# Nanobody design against a head-to-tail stopper

The target is the head-to-tail stopper from Nocardioides sp. JQ2195.

Target sequence, possibly one domain of the protein: MRRIVVTHVQVTETTDDYGNTVTVETPVDVPRCLLAPRSSTERTDPHSPAVISGSQLYMPARSTPPAPADYFLIDGKRYDAEGEPGVWPGRGIEVAVKHIP

Starting nanobody, numbered sequentially along the chain: QVQLVESGGGLVQAGGSLRLSCAASGANSNLFYMTWFRQAPGKEREFVAAVLRGEVDPTYLPSVKGRFTISRDNAKNTVYLQMSSLKPEDTAVYYCGGSKYYIRSPNFTPDYWGQGTQVTVSS

Modelled complex:
Amino acid sequence: MRRIVVTHVQVTETTDDYGNTVTVETPVDVPRCLLAPRSSTERTDPHSPAVISGSQLYMPARSTPPAPADYFLIDGKRYDAEGEPGVWPGRGIEVAVKHIP
Amino acid sequence: QVQLVESGGGLVQAGGSLRLSCAASGANSNLFYMTWFRQAPGKEREFVAAVLRGEVDPTYLPSVKGRFTISRDNAKNTVYLQMSSLKPEDTAVYYCGGSKYYIRSPNFTPDYWGQGTQVTVSS
């Protein structure tokens, strides 16, 4: 399985010189990640086909886990995190992600 | 140092089209935020369009939305502005700008600028 570089876009808030709250987006390149497809086989309608709805991102243990507003750029495509990251100290971080067209 | 070089400007009749290019070069030139501004004689420089790396979150000046399209080619480290349905009021020097991060503020100014390319739209 091939390791890739993923851009973790960290989204934070700060205060400008006039006291306004502003959002700052800071890209951080994270090497040695894995991206794997995740399928959903749950059916809410028995006549609907199963849907491939997202991916699982695996990040090295030393990486910063995503905060709720963070997102990822992978091969020029945006992926948002779904739910809380799984943090395994000393082993890695796993994040359910969904491609945003 | 990051260098931005615009090209593709020129003289075009109203209703016509142009494609501007902005090539980024130099160490660490894969900028996160890329933008186009323009400045007409006697007017303040105004925002035209911006996009993040990977063509994420494109934004436009309301008066050009639907006529102009910003895009990026990551392999060429180049940003484009496709201009269609051009009007005489689009006449300006167009500047490419960029930065390594993005601040969501109306006063955000990119760190790097090109020298500009002239677009002239005749009636």

All structures here are computer models, and every effect on binding is predicted from them rather than measured.

## CDR2 and the surface around target Tyr71

Candidate 1 changes the binder's Leu52 to His in CDR2 and Lys100 to Asn in CDR3. The modelled interaction gets weaker, so the starting design remains the incumbent, the best design so far. Old and new side chains alike only graze the target, position 52 at Glu25 and Tyr71, position 100 at Pro27. Binder Arg53, however, loses its hydrogen bond to target Thr7, so the cost may be indirect.

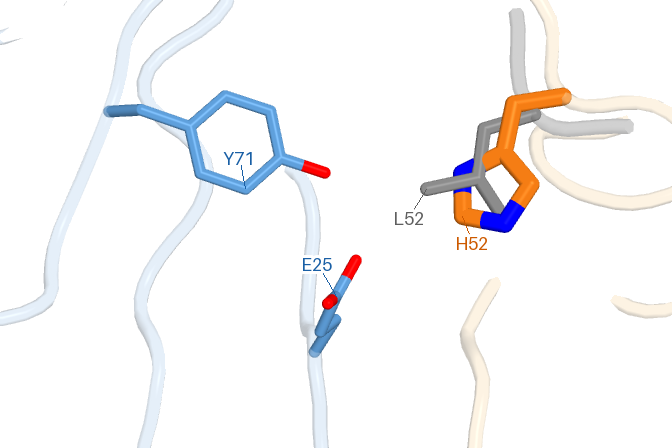
Leu52 to His beside target Glu25 and Tyr71, with the old side chain gray, the new one orange and target residues blue. Only one of the repeated predictions is pictured each time, with dashes for its possible hydrogen bonds; the discussion ignores those that don't recur across predictions.

Candidate 2 combines Phe32 to Ala in CDR1 with Gly54 to His and Val56 to Tyr in CDR2. The set is computed to be strongly unfavorable, and the nanobody cannot be placed reliably. In the incumbent, Phe32 rests against target Val9, Glu25 and Pro27, Gly54 skims target Gly76, and Val56 meets target Leu73 and Arg78. Removing a ring and crowding CDR2 are both plausible causes.

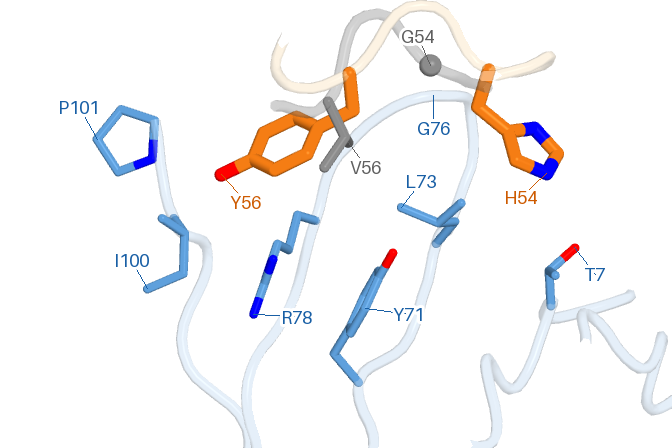
Val56 to Tyr and Gly54 to His, with target residues including Leu73, Gly76 and Arg78.

## CDR3, target Tyr18 and the adjoining strand

Candidate 3 carries Tyr33 to Leu in CDR1, with Asn107 to Tyr and Asp111 to Glu in CDR3. The modelled interaction gets stronger, and this becomes the incumbent. Tyr107 lies against target Tyr18, where asparagine had no lasting contact, while positions 33 and 111 have none before or after. Close packing against target Glu25 also passes from binder Tyr102 to Arg104. Reaching Tyr18 may help, but no substitution is tested alone.

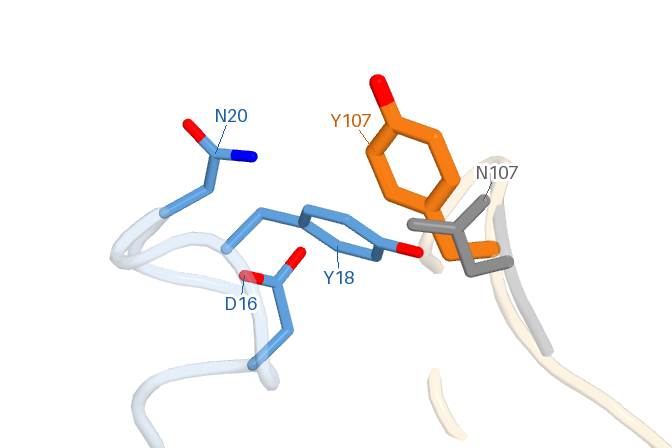
Asn107 to Tyr near target Asp16, Tyr18 and Asn20.

In candidate 4, the substitutions are Leu52 to Ile, Glu55 to Gln and Tyr101 to Val. Together they are computed to be favorable, and all are carried forward. Ile52 settles against target Tyr71, which leucine only brushed. Tyr101 skimmed target Glu25, Thr26 and Pro27, whereas Val101 fits against Val24 and Thr26, suggesting that a compact, branched side chain suits this strand. Gln55, like the glutamate, has no stable partner here, and binder Phe32 gives up a contact with target Leu73.

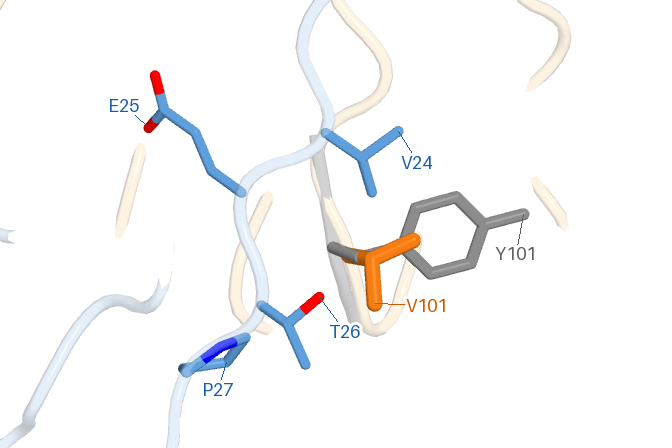
Tyr101 to Val along target Val24, Glu25, Thr26 and Pro27.

## The three loops around the central strand

Candidate 5 takes Phe32 to Trp and Tyr107 back to Asn. The modelled interaction gets much weaker, and candidate 4 stays. Trp32 keeps target Val9 and Pro27 but exchanges Glu25 for Leu73. Asn107 hardly reaches target Tyr18, and binder Ile52 slips off target Tyr71. The larger ring may sit poorly, though this pair alone cannot separate the two effects.

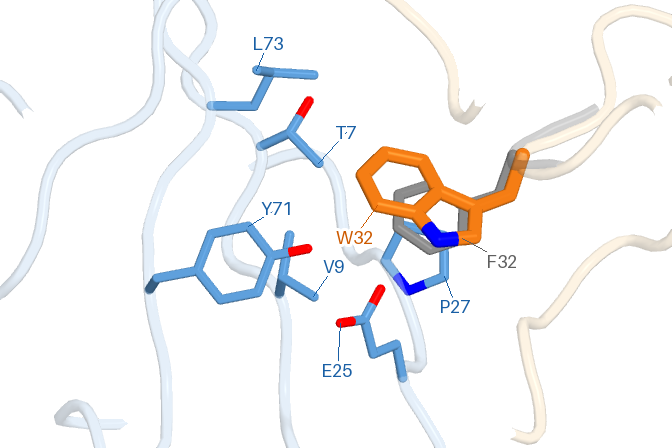
Phe32 to Trp among target Val9, Glu25, Pro27 and Leu73.

Candidate 6 pairs Val56 to Gly with the same Tyr107 to Asn. The modelled interaction gets stronger, making this the incumbent. Gly56 surrenders valine's contact with target Leu73, and Ile52 leaves target Tyr71. In return, binder Gln55 forms a backbone-to-backbone hydrogen bond with target Gly76, leans on Lys77 and bonds to the backbone of Arg78. Glycine allows backbone angles that valine resists, which probably lets its neighbor reach these partners.

Asn107 now holds the contact with target Tyr18, so that contact needs no aromatic ring. This makes Trp32 the likelier problem in candidate 5.

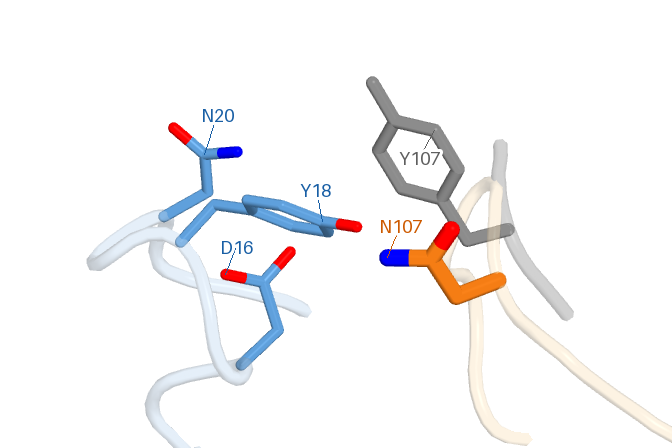
Tyr107 to Asn near target Asp16, Tyr18 and Asn20.

Candidate 7 introduces Phe32 to Leu and Tyr102 to Ser. These are computed to be highly unfavorable, leaving no trustworthy model of the complex. In the incumbent, Phe32 covers target Val9, Glu25 and Pro27, and Tyr102 pairs its backbone with target Glu25. Serine could in principle make that bond too, so the loss of one or both rings may be what unsettles the binder.

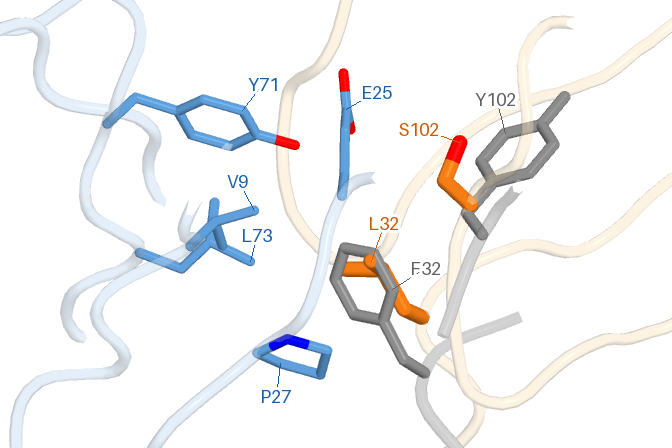
Phe32 to Leu and Tyr102 to Ser, with target Val9, Glu25, Pro27, Tyr71 and Leu73.

With Val101 to Trp and Arg104 to Lys, candidate 8 has a weaker modelled interaction, and both substitutions are dropped. Trp101 trades valine's close fit on target Thr26 for glancing contacts, much like the original tyrosine. Lys104 preserves arginine's backbone bond and packing with target Thr23 and its salt bridge to Glu25, which it also lies against. Bulk at 101 is therefore the more apparent suspect.

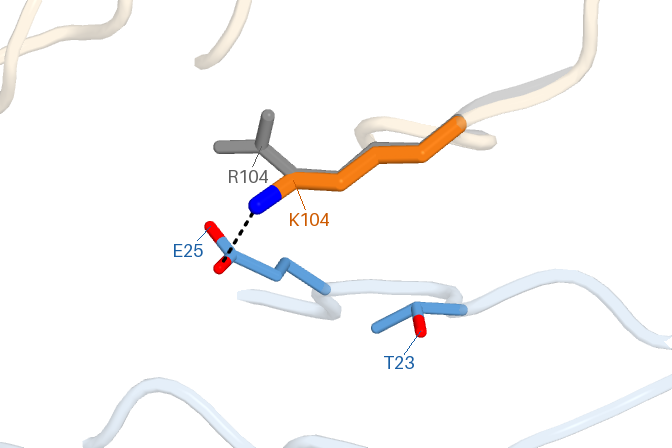
Arg104 to Lys beside target Thr23 and Glu25.

## CDR2 and the target's Gly76 to Arg78 segment

Candidate 9 changes Gly54 to Phe and Tyr102 to Trp. The pair is computed to be unfavorable and is not kept. Phe54 presses against target Leu73, Lys77 and Arg78, where glycine only grazed Leu73 and Gly76, and Ile52 regains target Tyr71. But binder Arg53 loses its salt bridge to target Asp29, and Gln55 loses target Gly76 and Lys77. Trp102 retains the backbone bond to target Glu25. The new packing seems to displace more valuable interactions.

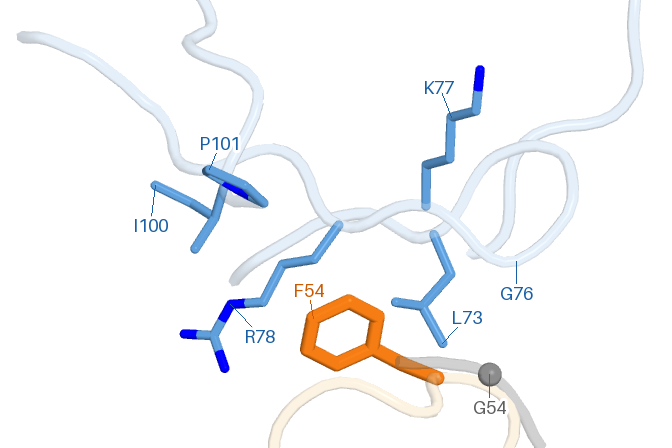
Gly54 to Phe, with target residues including Leu73, Gly76, Lys77 and Arg78.

Candidate 10 brings together Gly54 to Thr, Gln55 to Phe and Arg104 to Met. The modelled interaction gets far weaker, with no dependable placement. In the incumbent, Gln55 hydrogen-bonds to the backbone of target Arg78, Ile100 and Pro101, which a phenyl ring cannot do. Methionine cannot reproduce Arg104's salt bridge to target Glu25, and threonine restricts the backbone at 54. Any of these could contribute, and candidate 6 stays.

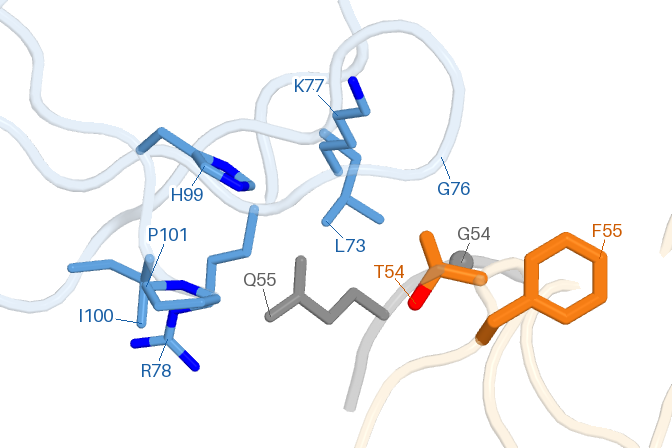
Gln55 to Phe and Gly54 to Thr, with target residues including Gly76, Arg78, Ile100 and Pro101.

For candidate 11, Phe32 to Asp, Gln55 to Thr and Tyr102 to Phe are computed to be very unfavorable, and the binder's position is uncertain. Aspartate would put a negative charge beside target Glu25 and the nonpolar Val9 and Pro27. Threonine is polar but perhaps too short to reach glutamine's backbone partners. Phe102 removes only a hydroxyl, although its share of the loss is unknown.

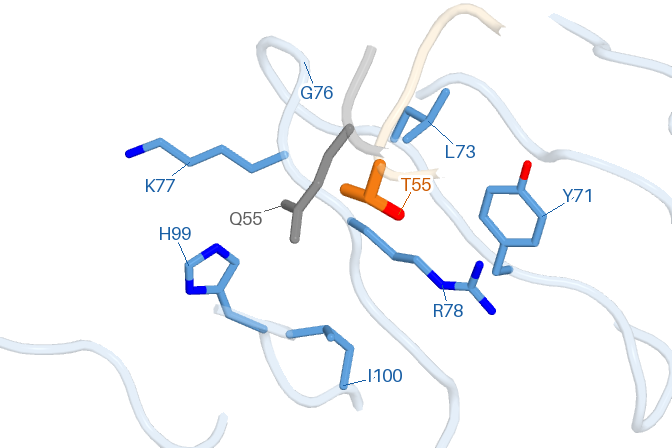
Gln55 to Thr, with the variant laid onto the earlier design's pose, near target Gly76, Lys77, Arg78 and Ile100.

## CDR1, CDR3 and the strand around target Glu25

Candidate 12 substitutes Val101 to Thr and Tyr102 to Thr. The modelled interaction gets much weaker, so neither is retained. Thr101 still meets target Thr26, and Thr102 keeps the backbone pairing with target Glu25 while adding hydrogen bonds and packing there. Elsewhere, binder Phe32 leaves Glu25 and Asn107 leaves target Tyr18. These shifts do not fully explain so large a loss, but extra hydrogen bonds evidently guarantee nothing.

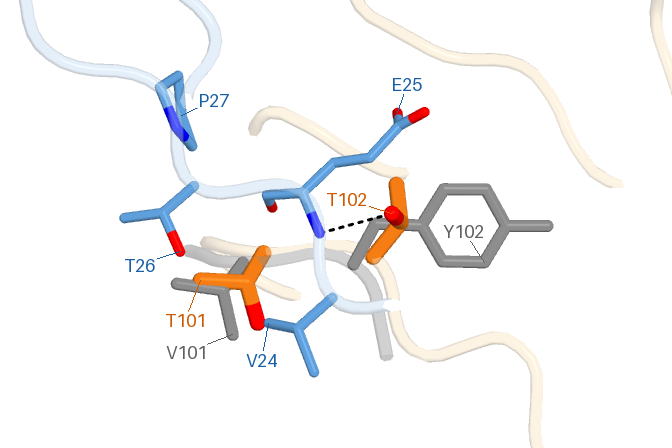
Tyr102 to Thr and Val101 to Thr along target Val24 to Pro27.

In candidate 13, Phe32 to Tyr, Arg53 to Gln and Asn107 to Val are computed to be markedly unfavorable. Tyr32 preserves the ring's contacts and adds hydrogen bonds to target Glu25 and Tyr71, while Val107 still meets target Tyr18. Neutral Gln53 merely brushes target Thr7 and Pro27, forfeiting the salt bridge to Asp29. That lost charge pair is the clearest candidate explanation, though it is not isolated.

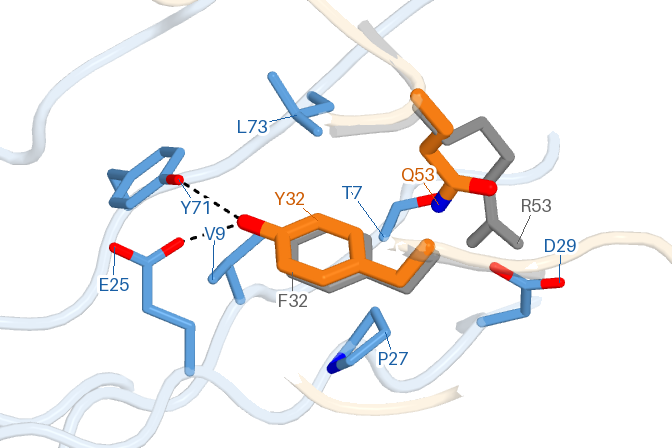
Phe32 to Tyr and Arg53 to Gln, with target residues including Glu25, Asp29 and Tyr71.

Candidate 14 tries Phe32 to Leu with Arg104 to His. The modelled interaction weakens sharply, and the incumbent stands. Leu32 reaches the same target residues as phenylalanine. His104 keeps the contacts with target Thr23 but, being mostly neutral, offers Glu25 a hydrogen bond instead of a salt bridge. Binder Gln55 also loses target Arg78 and Ile100. New contacts from Arg53 to target Thr7 and from Tyr102 to target Glu25 apparently fail to compensate.

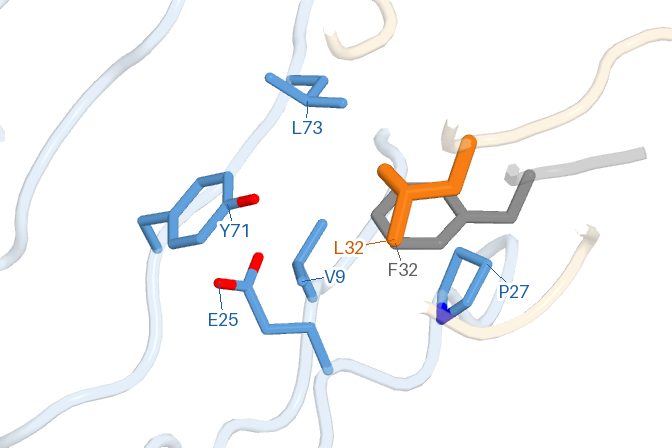
Phe32 to Leu, with target Val9, Glu25, Pro27, Tyr71 and Leu73.

Candidate 15 joins Phe32 to Tyr with Ile103 to Ala, a pair computed to be unfavorable. Tyr32 again bonds to target Glu25 and Tyr71. Ala103 only skims the strand where isoleucine rested on target Val24, and Asn107 loses target Tyr18. Reduced nonpolar packing may be responsible. The loss is milder than in candidate 13, which shares Tyr32, consistent with Arg53 mattering there.

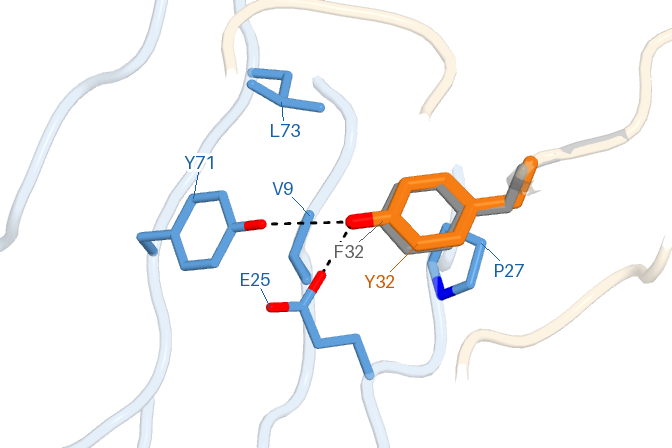
Phe32 to Tyr, with target Val9, Glu25, Pro27, Tyr71 and Leu73.

Candidate 16 makes Arg53 to Ser, Tyr102 to Thr and Ile103 to Thr. The modelled interaction gets far weaker, and no reliable arrangement emerges. Serine lacks the charge to pair with target Asp29, Thr103 brings a polar group toward target Val24, and Thr102 removes the ring from the residue paired with target Glu25. Their separate effects cannot be resolved.

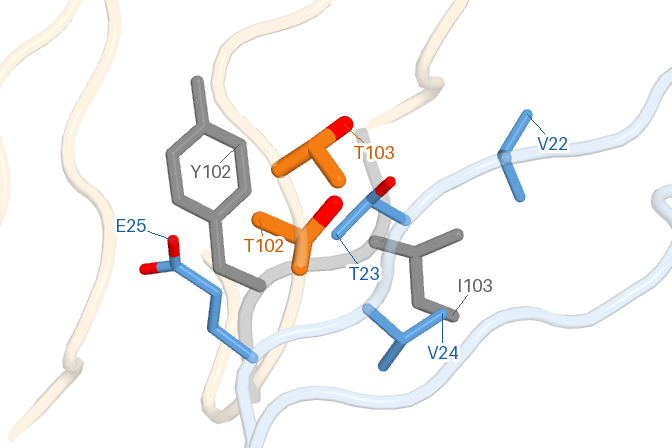
Tyr102 to Thr and Ile103 to Thr along target Val22 to Glu25.

## The whole interface

Candidate 6 is the best design overall, with a confidently modelled interface and a much stronger predicted interaction than the start. It carries Tyr33 to Leu, Leu52 to Ile, Glu55 to Gln, Val56 to Gly, Tyr101 to Val and Asp111 to Glu, with position 107 back at asparagine.

Final sequence: QVQLVESGGGLVQAGGSLRLSCAASGANSNLFLMTWFRQAPGKEREFVAAVIRGQGDPTYLPSVKGRFTISRDNAKNTVYLQMSSLKPEDTAVYYCGGSKVYIRSPNFTPEYWGQGTQVTVSS

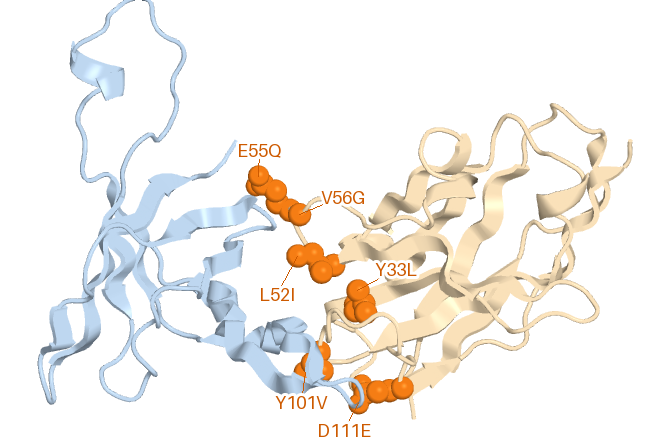
The final complex, with the target pale blue, the binder pale orange and side chains that differ from the start as orange spheres.

The predictions favor a CDR3 that runs along the target's strand, with binder Tyr102 and Arg104 bonding backbone to backbone with target Glu25 and Thr23. Around them, compact Val101 meets target Thr26, nonpolar Ile103 covers Val24, Ser105 meets Val22 and Asn107 reaches Tyr18. The models also favor phenylalanine at binder position 32, over target Val9, Glu25 and Pro27, and arginines at 53 and 104, opposite target Asp29 and Glu25. In CDR2, they favor the long, polar Gln55 flanked by glycines, bonding to the target backbone at Gly76, Arg78, Ile100 and Pro101.

They disfavor large rings at binder positions 54 and 101, removal of either positive charge, small side chains at 102 and 103, and every tested replacement of Phe32. Since substitutions always come in groups, these preferences are inferences. Above all, the predictions argue against adding a local contact at the expense of those already holding the loops in place.